# Reshaping a minibinder against a PIN family toxin

The target is the PIN family toxin component of a toxin-antitoxin system from Thermodesulfobacteriota.

Target sequence: MGKKELKVVLDTNVLVSALLFKGELSKLLSLLKQRKCILLFSEETLNEIIRVLHYPKFALTEKEIDYLLQSEILSYAKIVETVLKFNKEVCRDREEQKFLELAVSARADYIISGDKDLLDLKKINKIRILSPNEFLLLLNKTKCCRK

Starting minibinder: SLAEKFGKKYDELINFSFKAFDNSVLYQYLYRTQQGDKPTKEEAKKDAIKSIIKRWDDFLKEVKEELKKLQ

The two are predicted to dock like this:
């Protein structure tokens, strides 16, 4: 309460990359935890990450999936119960529209995506759509002046 | 350090147990649904509680193992 905590929507691919692969994206979750950002999910987007982490190509055990979701994500997550659906398609990729609907419904500050169709929008309402690298740069600028 | 490690794990357990308990229940519901099950909300709640208790047991076991190394 009181302080403005950043509310962030990650598309599923960004989230999977941040959870499973070493590199710049693995730092994203650490920074979100450090800055006490709120990860926003809908039932739809939560269901999607659960499903995707079970894909055989990732070769994850049930225990590993449980750890990734509960320990690394859900402790910082807010699940938005009421998500308003748009009357029109706003994004060319219909499968990505759920992230826009979530962000608008929850009044998110940022949507983080690598999807070109989402990035081409640049923003929706006052919600900025950034690539993971752009967001990391943004957070690092504000971090360098604080302990 | 061990203090920092255990502090982080403790904070996570408090969140799962109380602050983010509803997230844990919804997770168990969705997880079982994707496995082809049809759980009730009450069943998902029981699963979340069981999972959280196991996490506390595992944490306590780890703490005890580190303390025994001091013997």
């Amino acid at each position: 309460m009181g302080k403005k905590e950043l509310k962030v929507v990650l598309d599923t691919n960004v989230l999977v990359s941040a959870l499973l692969f070493k590199g710049e994206l693995s730092k994203l979750l650490s920074l979100l935890k450090q800055r006490k950002c709120i990860l926003l999910f809908s039932e739809e987007t939560l269901n999607e990450i659960i499903r995707v982490l079970h894909y055989p190509k990732f070769a994850l055990t049930e225990k590993e999936i449980d750890y990734l979701l509960q320990s690394e994500i859900l402790s910082y997550a807010k699940i938005v119960e009421t998500v308003l659906k748009f009357n029109k398609e706003v994004c060319r990729d219909r499968e990505e529209q759920k992230f826009l609907e979530l962000a608008v419904s929850a009044r998110a500050d940022y949507i983080i995506s690598g999807d070109k169709d989402l990035l081409d929008l640049k923003k929706i309402n006052k919600i900025r759509i950034l690539s993971p690298n752009e967001f990391l740069l943004l957070l690092n600028k504000t971090k360098c002046c604080r302990k | 350090s061990l203090a920092e490690k255990f502090g982080k794990k403790y904070d996570e357990l408090i969140n799962f147990s109380f602050k983010a308990f509803d997230n844990s229940v919804l997770y168990q519901y969705l997880y079982r649904t994707q496995q082809g099950d049809k759980p009730t909300k009450e069943e998902a709640k029981k699963d979340a509680i069981k999972s959280i208790i196991k996490r506390w047991d595992d944490f306590l076991k780890e703490v005890k193992e580190e303390l025994k190394k001091l013997q």

All structures and binding effects here are computed, and none has been tested in the laboratory.

## The contact face of the first helix

What happens when N23S and Y27W enter the binder's first helix together? Asn23 hydrogen-bonds to the target backbone at Leu74 and Ala77 and touches Ile79. The binder's Tyr27 lies against the target's Ile50, Leu69, Gln70 and Leu74 and hydrogen-bonds to Asp66.

Result: Predicted binding is far weaker than for the starting design, which remains the running best. The mutant has no reliable placement on the target. Serine may be too short to reach the backbone, or tryptophan too bulky.

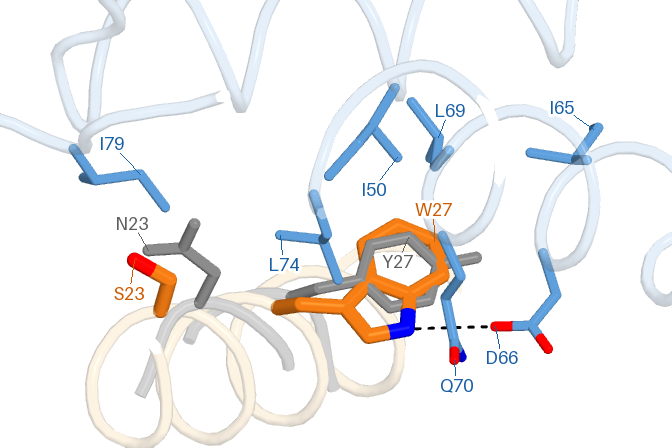
Y27W and N23S, with old side chains in gray, new ones in orange, and target residues including Ile50, Asp66, Leu74 and Ile79 in blue. Here and below, any dashes link polar atoms that lie close in one sampled model; the text goes by what most predictions agree on, which may be fewer bonds.

How about F16I with Y31D, toward opposite ends of this face? Phe16 rests on the target's Gln70 and Ser71, while Tyr31 meets the target's His54 and hydrogen-bonds to Glu62.

Result: Predicted affinity falls sharply, and the binding mode is uncertain. Aspartate could be repelled by the target's Glu62, though isoleucine may share the blame.

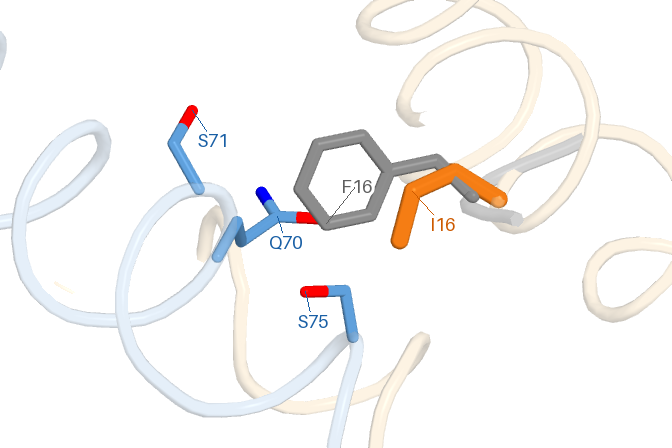
F16I, laid onto the earlier design's pose, beside the target's Gln70, Ser71 and Ser75.

What if F16P replaces that same phenylalanine, alongside Q34R? The binder's Gln34 touches the target's Ile50 and hydrogen-bonds to the Asn47 side chain and the backbone of Asn47 and Arg51.

Result: The mutant is predicted to bind worse, with no trustworthy contacts to inspect. Proline tends to disrupt helices, and arginine would bring positive charge near the target's Arg51, so either could be responsible.

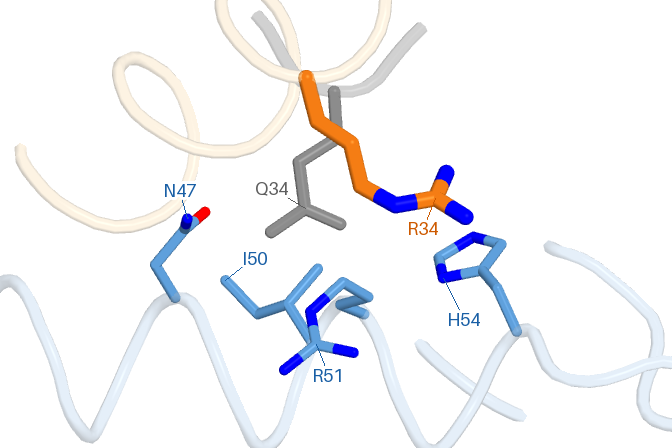
Q34R near the target's Asn47, Ile50, Arg51 and His54.

What does N23H do alone, replacing the amide that bonds to the target backbone at Leu74 and Ala77?

Result: Predicted affinity decreases, and the binder cannot be placed with confidence. Histidine can form hydrogen bonds, but its ring probably cannot reproduce asparagine's geometry.

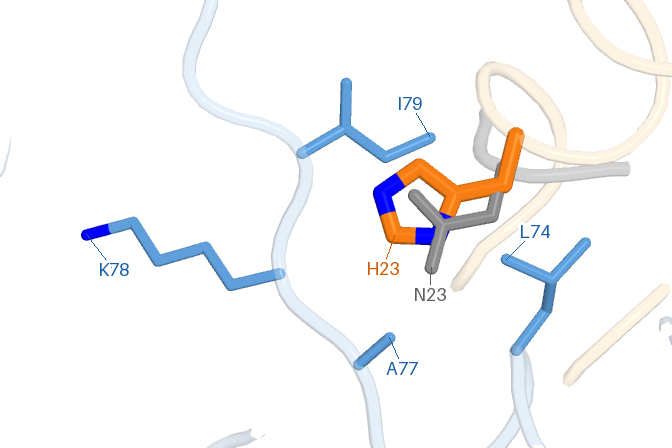
N23H beside the target's Leu74, Ala77, Lys78 and Ile79.

## The periphery and the central patch

Suppose K50E reverses a charge on the binder's second helix, where Lys50 makes no lasting contact with the target. What follows?

Result: Predicted binding is essentially unchanged, and the swap is dropped. The binder's Ala20 now brushes the target's Ser75, but the glutamate stays unengaged, which likely explains the indifference.

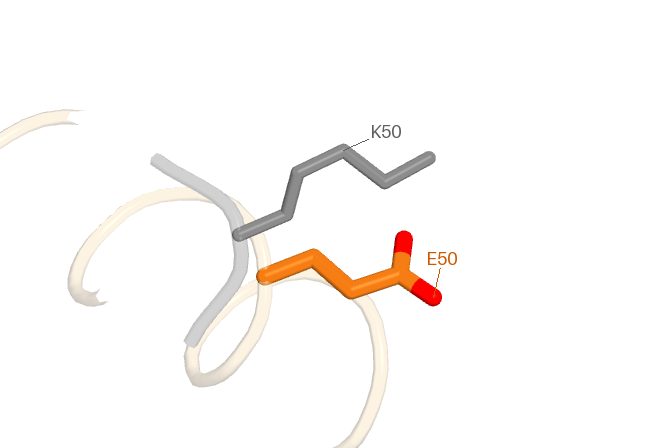
K50E, with no target residue close enough to be drawn.

Back on the first helix, Asn15 leans on the target's Ser75. How does the hydrophobic swap N15L fare?

Result: Predicted affinity holds about level, so the running best stands. Leucine contacts the target's Tyr76 instead, and the binder's Ala20 picks up Ser75, apparently an even trade.

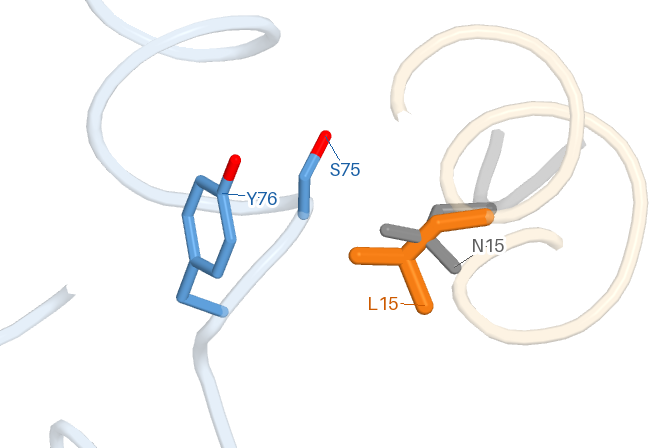
N15L next to the target's Ser75 and Tyr76.

What would you expect from N23Y with Y31F? Asn23 bonds to the target backbone, and Tyr31 to the target's Glu62.

Result: Predicted binding is weaker, and no dependable arrangement emerges. Tyrosine may be too large for position 23, and phenylalanine lacks the hydroxyl of Tyr31, but their effects cannot be separated.

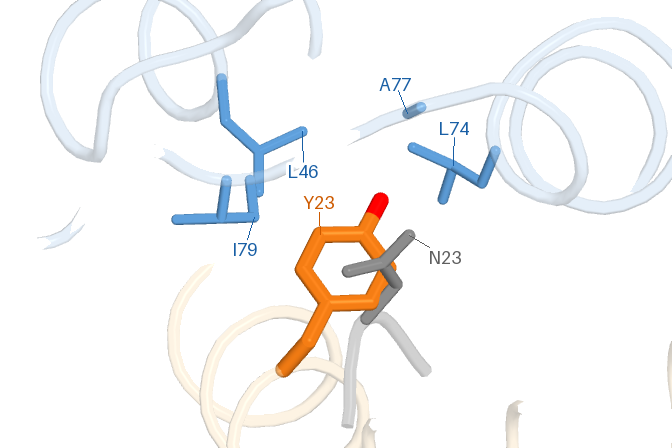
N23Y among the target's Leu46, Leu74, Ala77 and Ile79.

The binder's Leu30 nestles against the target's Glu43, Leu46, Asn47 and Ile50. What does L30T do?

Result: Predicted affinity falls. Threonine keeps these neighbors except Glu43, and the binder's Leu26 loses the target's Leu46. A shorter, more polar side chain probably covers this partly hydrophobic patch less well.

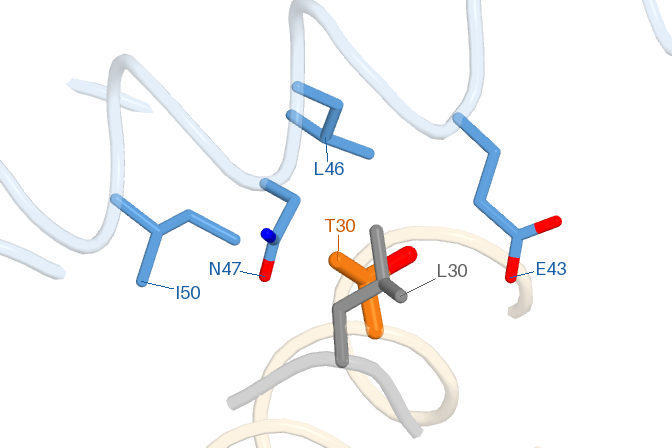
L30T against the target's Glu43, Leu46, Asn47 and Ile50.

## Along the target helix from Glu62 to Tyr76

And E12R, a charge reversal early in the first helix, where Glu12 only grazes the target's Ser71?

Result: This mutant is predicted to bind worse. Arginine merely skims the target's Tyr67, Ser71 and Tyr76, and these contacts do not explain the loss.

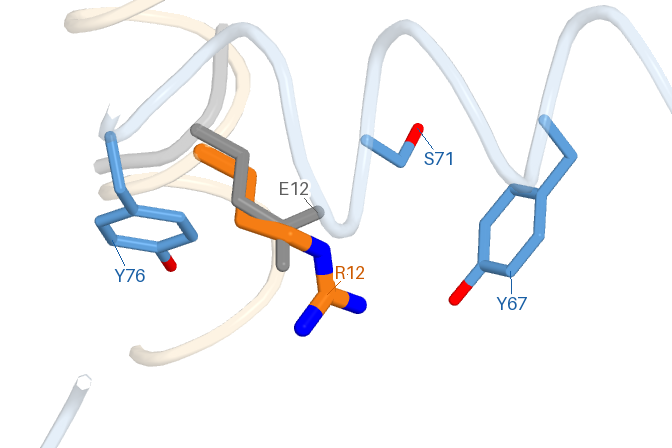
E12R near the target's Tyr67, Ser71 and Tyr76.

What does F16L do on its own, removing the ring that sits on the target's Gln70 and Ser71?

Result: Predicted affinity rises sharply, and this mutant becomes the running best. Leu16 fits against the target's Gln70, Leu74 and Ser75, while the binder's Glu12 and Ala20 settle onto the target's Ser71 and Ser75, respectively. The smaller, flexible side chain seems to seat the helices more snugly.

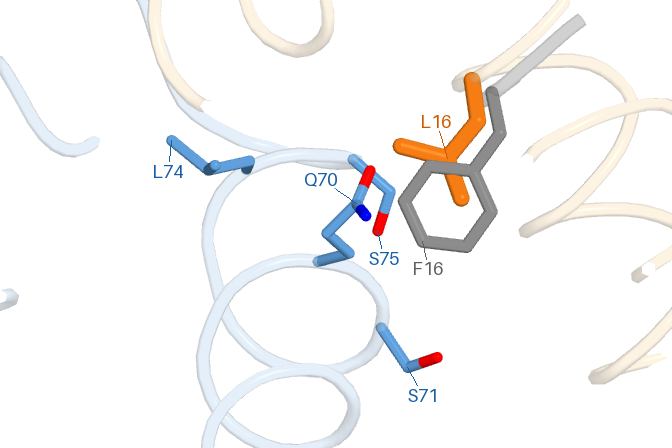
F16L with the target's Gln70, Ser71, Leu74 and Ser75.

What if L16F puts the ring back while Q28K adds a charge farther along the helix? Leu16 touches the target's Gln70, Leu74 and Ser75, whereas the binder's Gln28 hardly reaches Gln70.

Result: Predicted binding is weaker than for the running best. Lys28 forms a salt bridge with the target's Asp66, but Phe16 keeps only the target's Gln70. The binder's Glu12 and Leu30 also lose the target's Ser71 and Glu43, respectively. Given the previous mutant, phenylalanine is the likely cost.

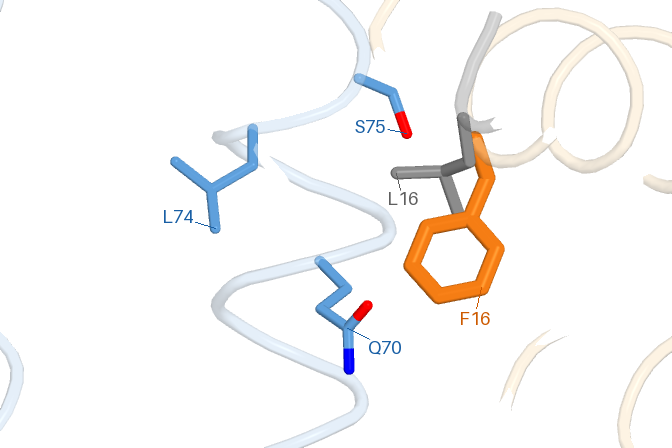
L16F facing the target's Gln70, Leu74 and Ser75.

How do N23L and Q34W fare together? Both old amides bond to the target backbone, Asn23 at Leu74 and Ala77, and Gln34 at Asn47.

Result: Predicted affinity decreases greatly, leaving no credible docked structure. Neither replacement offers an amide's paired donor and acceptor, so lost hydrogen bonds at either site are a plausible cause.

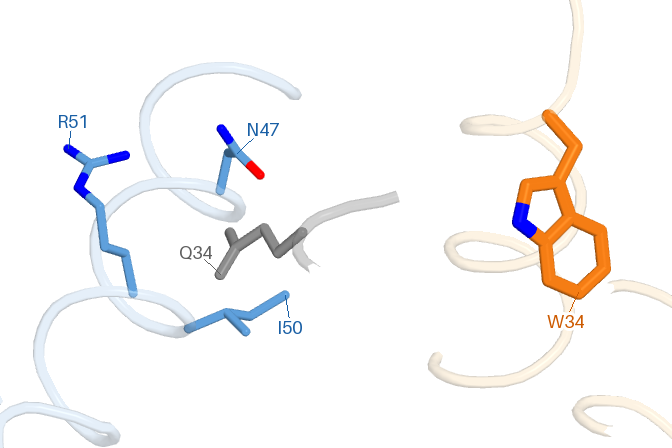
Q34W, laid onto the earlier design's pose, by the target's Asn47, Ile50 and Arg51.

What about Q28K alone, keeping Leu16 and giving up glutamine's faint contact with the target's Gln70?

Result: The mutant is predicted to bind better, and the running best now carries F16L and Q28K. Lys28 again pairs with the target's Asp66, the probable source of the gain. The binder's Tyr31 also reaches the target's Ile50, and Arg55 on the second helix meets the target's Tyr67 and hydrogen-bonds to Gln70.

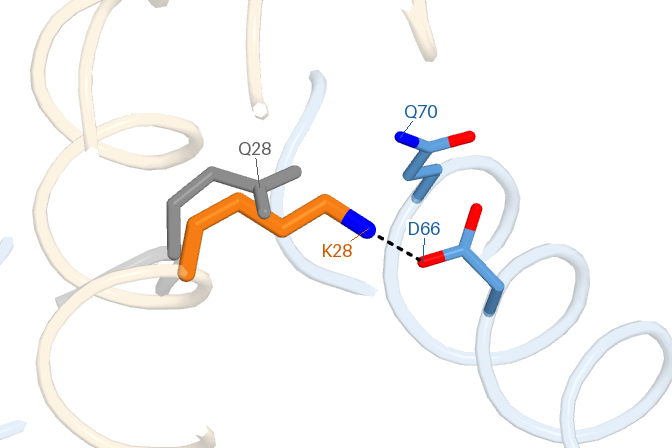
Q28K beside the target's Asp66 and Gln70.

## The ends and middle of the first helix

What comes of K9R with Q34D? Lys9 has no regular partner on the target, while Gln34 bonds to the target's Asn47 and touches Ile50 and Arg51.

Result: Predicted binding is much weaker, with the binder's position unresolved. Suspicion falls on aspartate, which is shorter than glutamine and has no side-chain hydrogen to donate, although the swap is not tested alone.

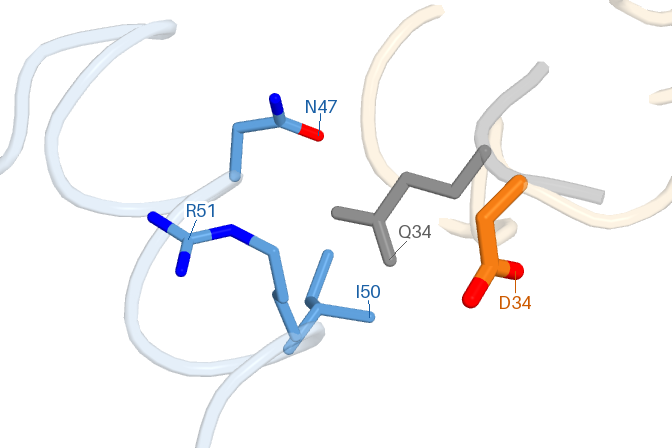
Q34D, laid onto the earlier design's pose, with the target's Asn47, Ile50 and Arg51.

What if A20W adds bulk while L26G removes it? Ala20 touches the target's Ser75, and Leu26 covers the target's Glu43, Leu46 and Ile79.

Result: Predicted affinity falls steeply, and the binder shifts. Trp20 lies on the target's Gln70 and Leu74, bonding to the Gln70 backbone, while Gly26 scarcely meets the target. The binder's Lys19 and Val25 gain contacts, but its Asn15 loses the target's Ser75 and its Leu16 loses the target's Gln70. Tryptophan may push the helix aside, or glycine may leave a gap.

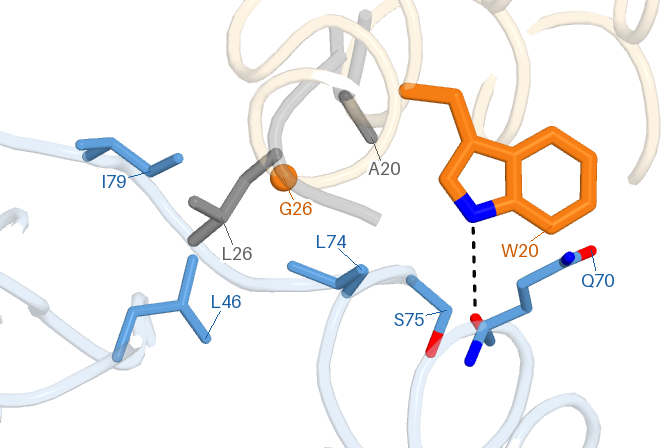
L26G and A20W, with the old binder laid onto the new pose, near the target's Leu46, Gln70, Leu74, Ser75 and Ile79.

And A20R with Y27H? Ala20 contacts the target's Ser75, while Tyr27 rests on the target's Ile50, Leu69 and Leu74 and hydrogen-bonds to Asp66.

Result: Predicted affinity increases, and both swaps join the running best. Arg20 keeps the target's Ser75, and His27 keeps the hydrophobic contacts without the bond to the target's Asp66. The binder's Arg55 loses its hydrogen bond to the target's Ser71. A smaller ring may fit more easily, but the contacts do not explain the gain, and neither swap can claim it alone.

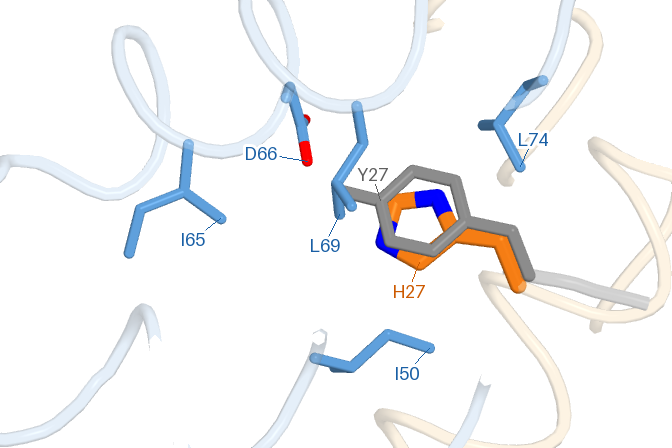
Y27H among the target's Ile50, Ile65, Asp66, Leu69 and Leu74.

## The rim near the target's Ser71, Ser75 and Lys63

The binder's Glu12 now hydrogen-bonds to the target's Ser71. What does E12L change?

Result: Predicted binding stays about the same, and Glu12 is retained. Leucine touches the target's Ser71 and Ser75, and the binder's Arg55 regains its bond to Ser71, perhaps offsetting the one lost.

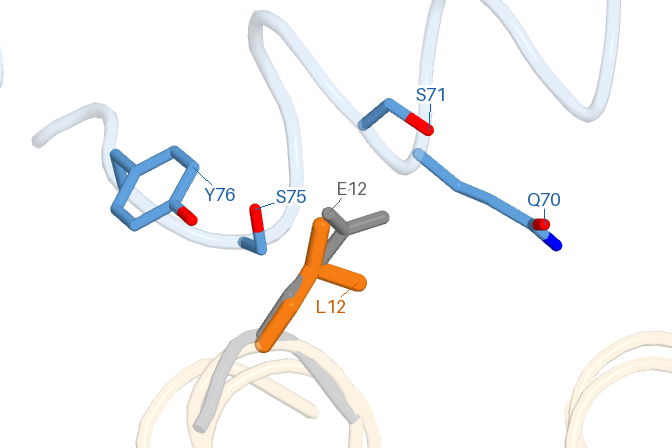
E12L near the target's Gln70, Ser71, Ser75 and Tyr76.

How does R20N fare, replacing the long, charged side chain that rests on the target's Ser75?

Result: Predicted affinity hardly moves, so Arg20 stays. Asparagine hydrogen-bonds to the target backbone at Leu74 and Ser75, and the even outcome suggests that positive charge is dispensable here.

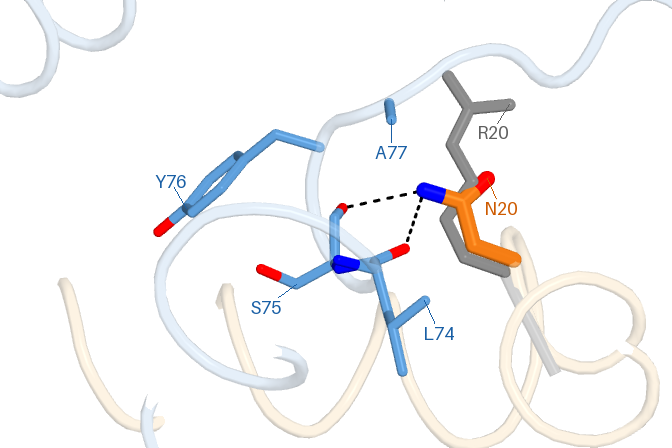
R20N alongside the target's Leu74, Ser75, Tyr76 and Ala77.

On the binder's second helix, Asp58 has no persistent target contact. What happens when D58E lengthens it?

Result: Predicted binding is comparable, and the swap is not kept. Glu58 forms a salt bridge with the target's Lys63, but a peripheral ion pair may gain little over contact with water.

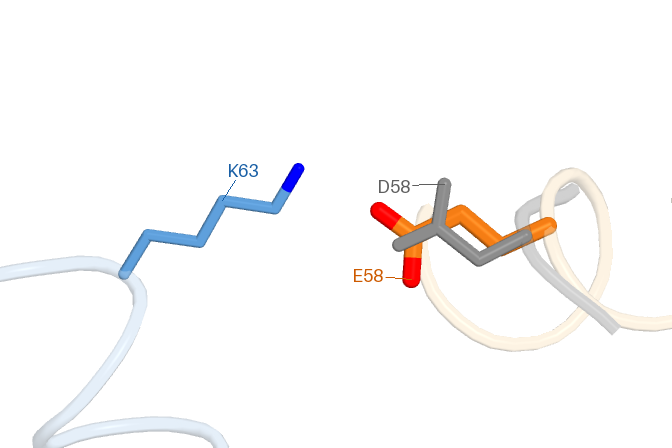
D58E with the target's Lys63.

## The interface as a whole

The overall best design carries F16L, A20R, Y27H and Q28K, and is predicted to bind far better than the start, with a confidently modeled interface.

Final sequence: SLAEKFGKKYDELINLSFKRFDNSVLHKYLYRTQQGDKPTKEEAKKDAIKSIIKRWDDFLKEVKEELKKLQ

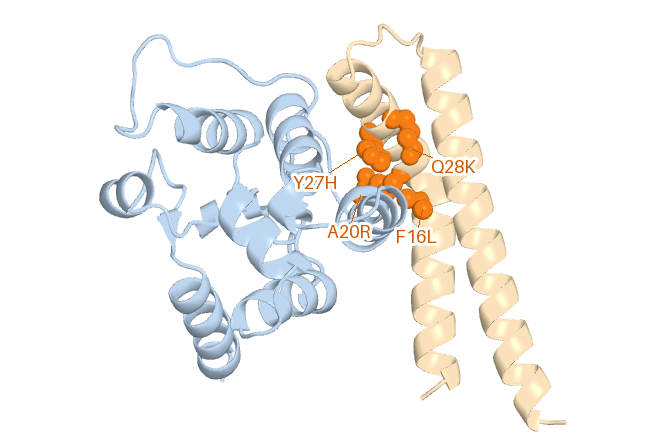
The final complex, with the target in pale blue, the binder in pale orange, and side chains that differ from the start as orange spheres.

The predictions favor a binder whose first helix carries most of the interface. They favor leucine at position 16 against the target's Gln70, Leu74 and Ser75, and leucines at binder positions 30 and probably 26 over the patch around the target's Leu46. Histidine at 27 suits the target's Ile50, Leu69 and Leu74, at least when introduced with A20R.

Around this packing, the predictions favor precise polar partners: Asn23 and Gln34 for the target backbone, and Lys28 for the target's Asp66. Tyr31 stays by the target's His54 and Glu62, though the evidence for binder positions 31 and 34 comes only from paired swaps. Positions 15, 50 and 58 tolerate the swaps tried, 20 takes arginine or asparagine, and 12 takes glutamate or leucine.

The predictions argue against phenylalanine at 16, arginine at 12, threonine at 30 and replacing Asn23. More tentatively, they discourage removing the side chain at 26, placing an acid at 31 or giving up the amide at 34.